Reshaping a helical minibinder for a DUF3224 protein

The starting design is a 91-residue minibinder that lays its second and third helices across the strands and loops of its target, a DUF3224 domain-containing protein.

Target: MEHQGSFSIQKWDEDVLTERGEGVKTTQAIIKQAYEGAMAGGSEVAFLMSYQSSAQAVFTGFESFVGAINGLRGSVTFQHSGRFDNGIASSEFVSIPASTTGELSGKHITGRFTSGEAGIARYEISVSS

Starting design: GSYYEERAALAELQRKKAALAAELEEMQREGATLEEVRALFRRAERVDVEVQELVKGSDGENFDDILDFKFEFIMFLGEIEEFRDEVRAAQ

Structure prediction before any mutation:
Amino acid sequence: MEHQGSFSIQKWDEDVLTERGEGVKTTQAIIKQAYEGAMAGGSEVAFLMSYQSSAQAVFTGFESFVGAINGLRGSVTFQHSGRFDNGIASSEFVSIPASTTGELSGKHITGRFTSGEAGIARYEISVSS
Amino acid sequence: GSYYEERAALAELQRKKAALAAELEEMQREGATLEEVRALFRRAERVDVEVQELVKGSDGENFDDILDFKFEFIMFLGEIEEFRDEVRAAQ
């Protein structure tokens, strides 16, 4: 049961890095997120977005999470690989080794999310040692 | 920005989107050249810059409404691009 939850977007700052016209561009997105469920706390994400059209992109980047995961308090950095398609973002992510702190030290965390309505996403995680 | 400034900005952007959407609908009904659709898209892109500026500046009571509008605007840009692709394919 404590393998899933949701997060909501709290802030979304996106700046164009390069632009080629007709919706083709690269951007940097800085997003703040609030987590509920198996993960409880907040995070800040830095993504590089590569748009092939205004509503279709792939992205990669890092997420800095602080809070509790299955009640274990600490912090962790996740590396993401994802896509954005007509307002729906999805990603697979993995904890960076040695980025865990506190009660999360020594844990390995993988997961995925899919965004849905109104800046809310659902995620699933797996925690191992 | 203040609550009222954000409401006014959002309303103005909603009006700009409605005007662009009316132009798109007319082009879909009566036809358009590829260049005309590209020009409409560029105008919509300039509005999107304003939308993103509003999103970036908001973290208060209006954020969810502004974010919802941003997603609506992304979908609208996609509609213009789909029409552009249809016009391009017909040439």

The binder's V55, F63, L67 and F71 cover a hydrophobic patch formed by target I9, W12 and F84. Further along the helices, binder E81 hydrogen-bonds to target S54, and arginines gather around target E22. All structures and binding outcomes here are computed, not measured. Each design is made from, and compared with, the best so far, called the parent sequence.

Problem: Does E81→Y, in helix 3, reduce affinity?

Solution: Yes, predicted affinity falls sharply. Glutamate hydrogen-bonds to the backbone and side chain of target S54, whereas tyrosine only rests against S53. Binder F41 and L77 lose contacts too, suggesting that the bulky ring unsettles its surroundings.

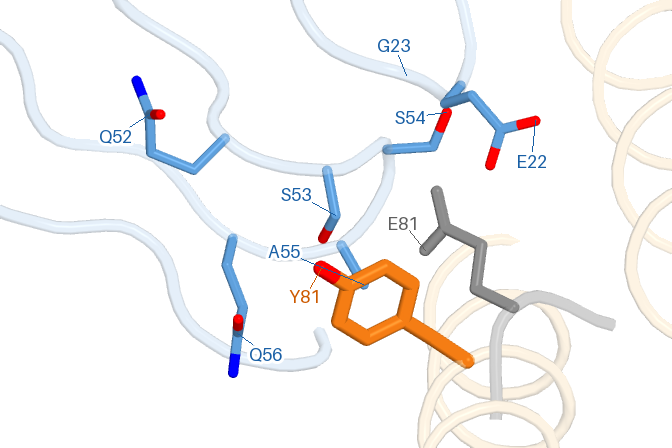
E81→Y near target S53 and S54, with the old side chain gray, the new one orange and target residues blue. In every panel, a dashed line is a polar contact in that particular model; the discussion ignores those that don't recur across predictions.

Problem: Is the F71→G version, changed in helix 3, a better binder?

Solution: No, the two are predicted to be on par. Glycine gives up the ring's packing against target W12 and F84. The contacts don't explain why that costs so little.

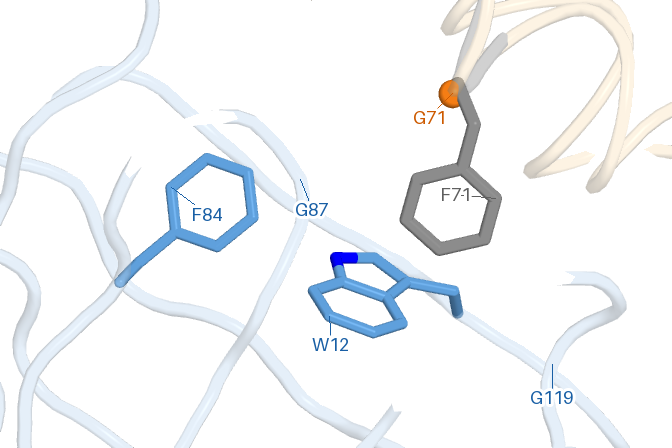
F71→G beside target W12 and F84.

Problem: Up, down or flat: binding after R84→Y in helix 3?

Solution: Far down, in the prediction. Arginine lies against target E22, while tyrosine finds no lasting partner. Positive charge probably suits this acidic loop better.

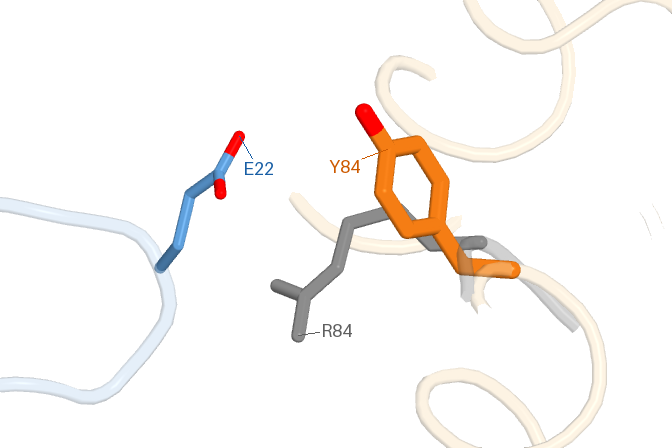
R84→Y beside target E22.

Problem: Would D48→E, in helix 2, be a gain or a loss?

Solution: A predicted gain, and this becomes the parent sequence. Aspartate only grazes target K25, but glutamate, one carbon longer, reaches it to form a salt bridge. Binder K70 also picks up target W12 and E14.

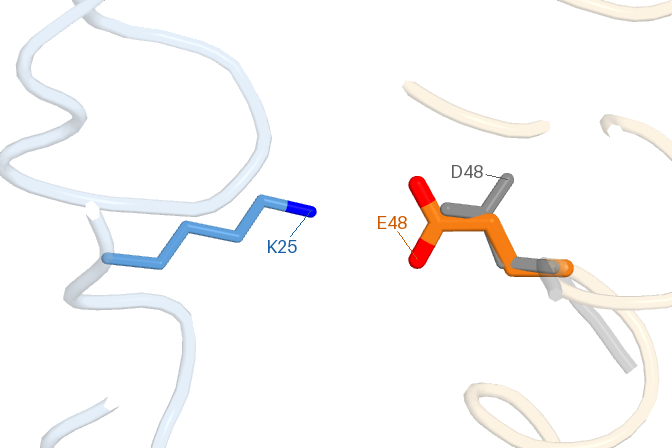
D48→E beside target K25.

Problem: If we introduce K56→P in helix 2, does binding go down?

Solution: Yes, predicted binding drops steeply. Lysine pairs with target D13, and its backbone hydrogen-bonds to target K11. The variant cannot be placed reliably on the target, perhaps because proline both removes the charge and distorts the helix.

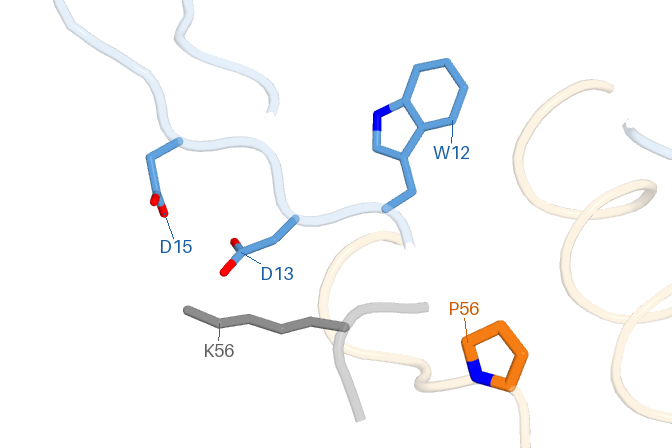
K56→P overlaid on the parent's pose, near target W12, D13 and D15.

Problem: Does R88→K, in helix 3, reduce affinity?

Solution: No, predicted affinity seems steady. The salt bridge to target E22 disappears, but binder R38 still supplies one, which may cushion the loss. The parent sequence keeps arginine.

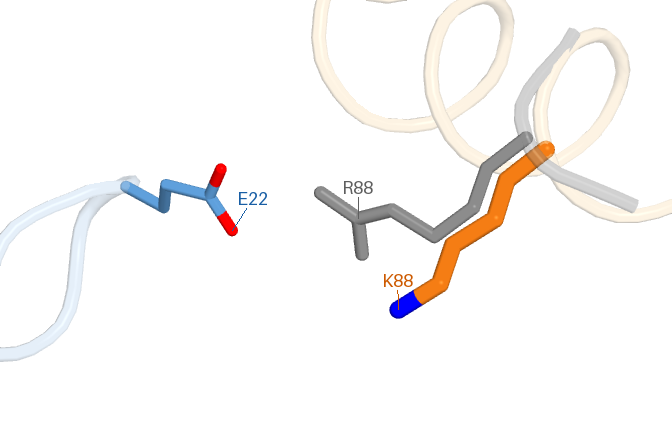
R88→K beside target E22.

Problem: Does Q52→F/V55→P/D68→G, spanning helices 2 and 3, make a better binder?

Solution: No, it is predicted to be far poorer, with no dependable bound arrangement. In the parent sequence, V55 sits against target W12, Q52 brushes target E14, and D68 skims target A118 and G119. Proline within a helix is a plausible culprit, but the changes are not tested separately.

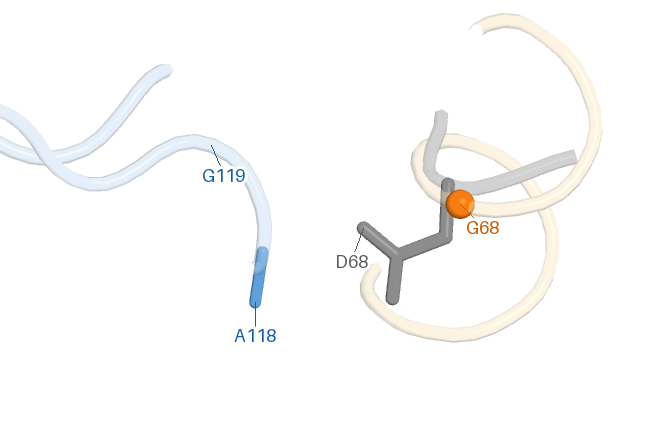
D68→G overlaid on the parent's pose, near target A118 and G119.

Problem: Up, down or flat: binding after F63→P in helix 3?

Solution: Predicted binding goes a long way down. Phenylalanine lies across target I9, Q10 and K11, and proline holds none of them. Binder K56 also loses its hydrogen bond and salt bridge, so the disruption appears to spread.

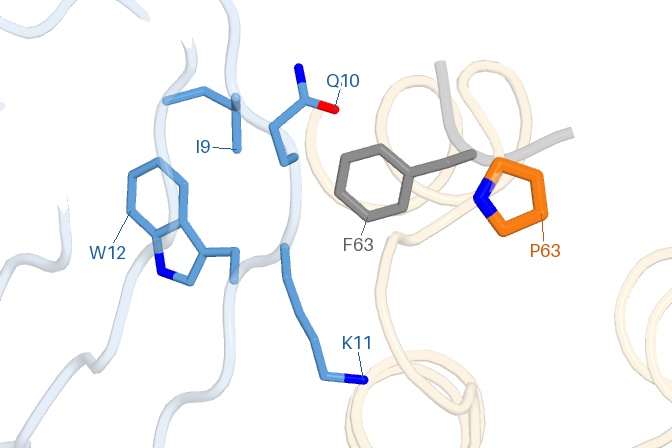
F63→P beside target I9, Q10 and K11.

Problem: Would L67→I, in helix 3, be a gain or a loss?

Solution: A predicted loss. Leucine touches both target I9 and W12, while isoleucine keeps only W12. The two are the same size, so branching closer to the backbone probably spoils the fit.

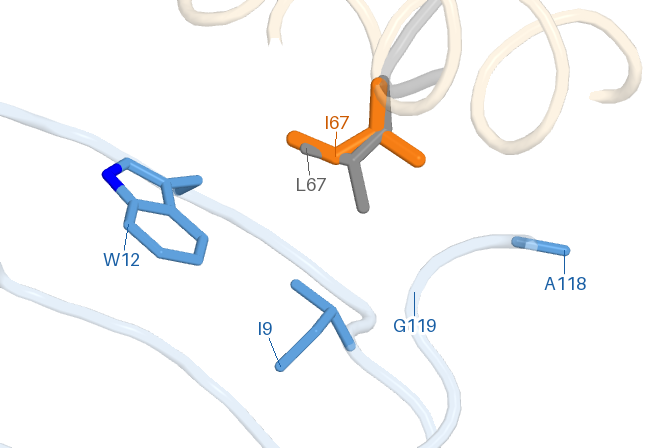
L67→I beside target I9 and W12.

Problem: If we introduce R38→K in helix 2, does binding go down?

Solution: No, modelled binding holds steady. Lysine preserves the salt bridge to target E22, so either positive side chain seems to serve. The change is not carried forward.

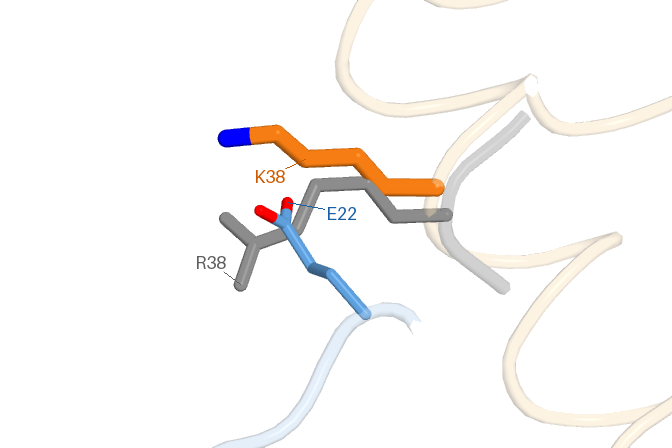
R38→K beside target E22.

Problem: Does E48→Q/V55→W/K70→V, across helices 2 and 3, reduce affinity?

Solution: Yes, computed affinity falls heavily, and no trustworthy complex emerges. The changes remove the charges that pair with target K25 and E14, and tryptophan may crowd target W12 where valine fits. Their individual costs are unknown.

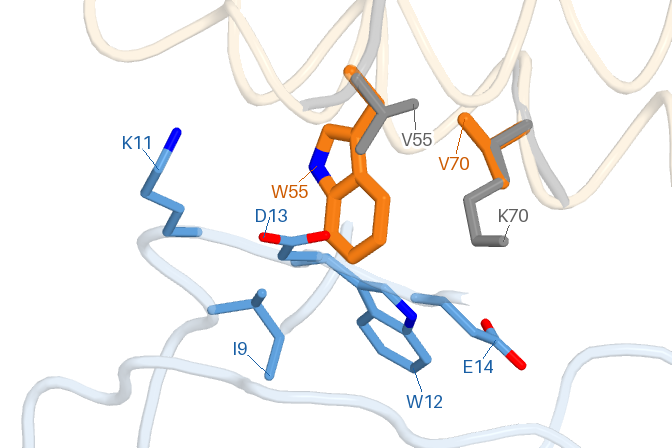
V55→W/K70→V overlaid on the parent's pose, near target W12 and E14.

Problem: Is the I74→Q version, changed in helix 3, a better binder?

Solution: Yes, it is predicted to be better, and it becomes the parent sequence. Isoleucine nestles against target A55 and F84. Glutamine keeps the F84 contact and adds a hydrogen bond to target Y51, suggesting that this partly hydrophobic site rewards a polar tip.

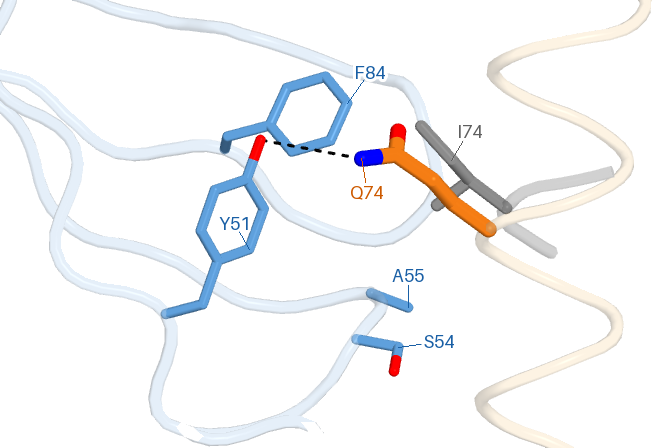
I74→Q among target Y51, A55 and F84.

Problem: Up, down or flat: binding after F63→V in helix 3?

Solution: Down, as modelled. Valine is hydrophobic but apparently too short, scarcely reaching target I9 and Q10 and missing K11. Binder Q74 also loses its bond to target Y51.

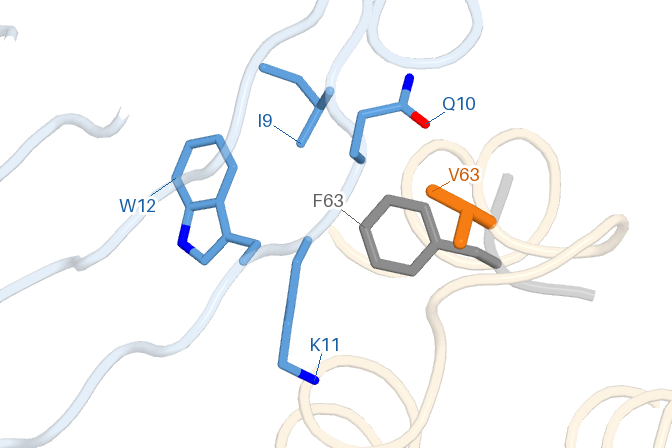
F63→V beside target I9, Q10 and K11.

Problem: Would G1→M/Q52→N/D64→Y be a gain or a loss?

Solution: A predicted gain, and all three enter the parent sequence. In helix 3, D64 hardly meets the target, whereas tyrosine settles against target I9, A118 and G119 and hydrogen-bonds to Q10 and the I9 backbone. The binder's first residue still makes no stable contact, and N52 in helix 2 brushes target E14 as glutamine does. Tyrosine is the likeliest contributor, though no design isolates it.

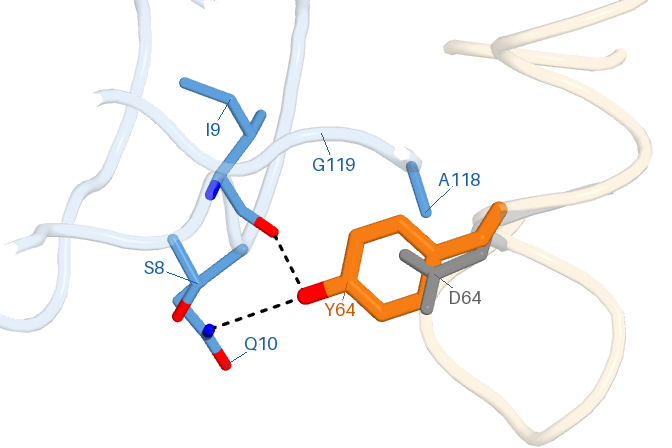
D64→Y among target I9, Q10, A118 and G119.

Problem: If we introduce Y64→D/Q74→I/M75→D in helix 3, does binding go down?

Solution: Yes, predicted binding drops a great deal. The two reversions give up hydrogen bonds to target I9, Q10 and Y51, along with tyrosine's packing. D75 only skims target N86, which methionine leans on. Any of these losses could contribute.

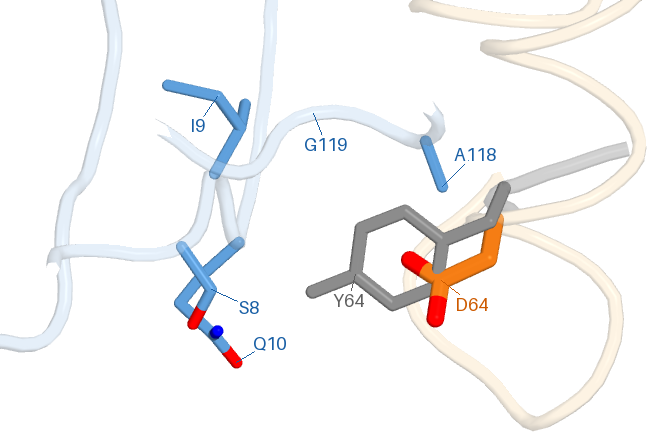
Y64→D among target I9, Q10, A118 and G119.

Problem: Does R88→K reduce affinity in the current parent sequence?

Solution: No, predicted affinity again seems steady, although this helix 3 position once more loses its salt bridge to target E22. That bridge looks dispensable, but without a gain, arginine stays.

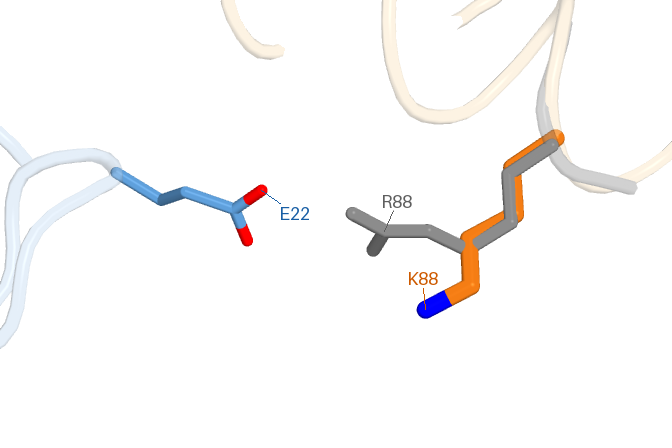
R88→K beside target E22.

The best design overall carries G1→M/D48→E/Q52→N/D64→Y/I74→Q. It is predicted to bind far better than the start, with a confidently modelled interface.

Final design: MSYYEERAALAELQRKKAALAAELEEMQREGATLEEVRALFRRAERVEVEVNELVKGSDGENFYDILDFKFEFQMFLGEIEEFRDEVRAAQ

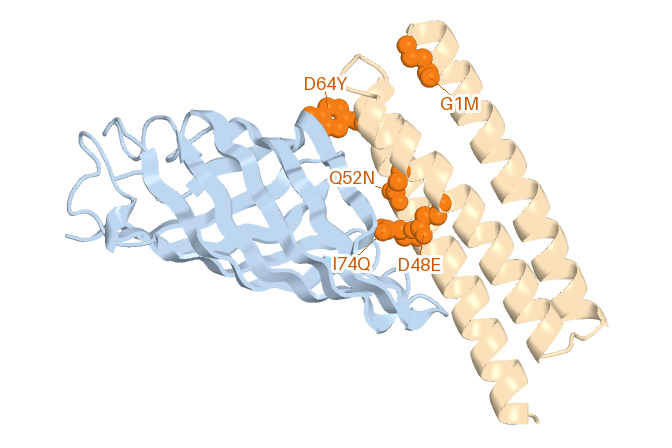
The final complex, with the target pale blue, the binder pale orange and side chains that differ from the start as orange spheres.

The predictions favor a binder that closely covers the target strand from I9 to W12, with a large ring at binder position 63, leucine at 67 and probably tyrosine at 64. Valine at 55 also fits, though it is only replaced alongside other changes. Around this patch, they favor polar side chains that reach a partner: binder E48 to target K25, K56 to target D13, Q74 to target Y51, E81 to target S54 and possibly K70 to target E14. Near target E22, arginine is preferred to tyrosine at binder position 84, while 38 and 88 each accept lysine.

The changes to avoid, by these predictions, are proline in the contacting helices, a small side chain at 63, isoleucine at 67 and tyrosine at 81 or 84. Contact alone does not make a residue essential, however: binder F71 lies against two aromatic target residues, yet removing its ring leaves predicted binding about the same.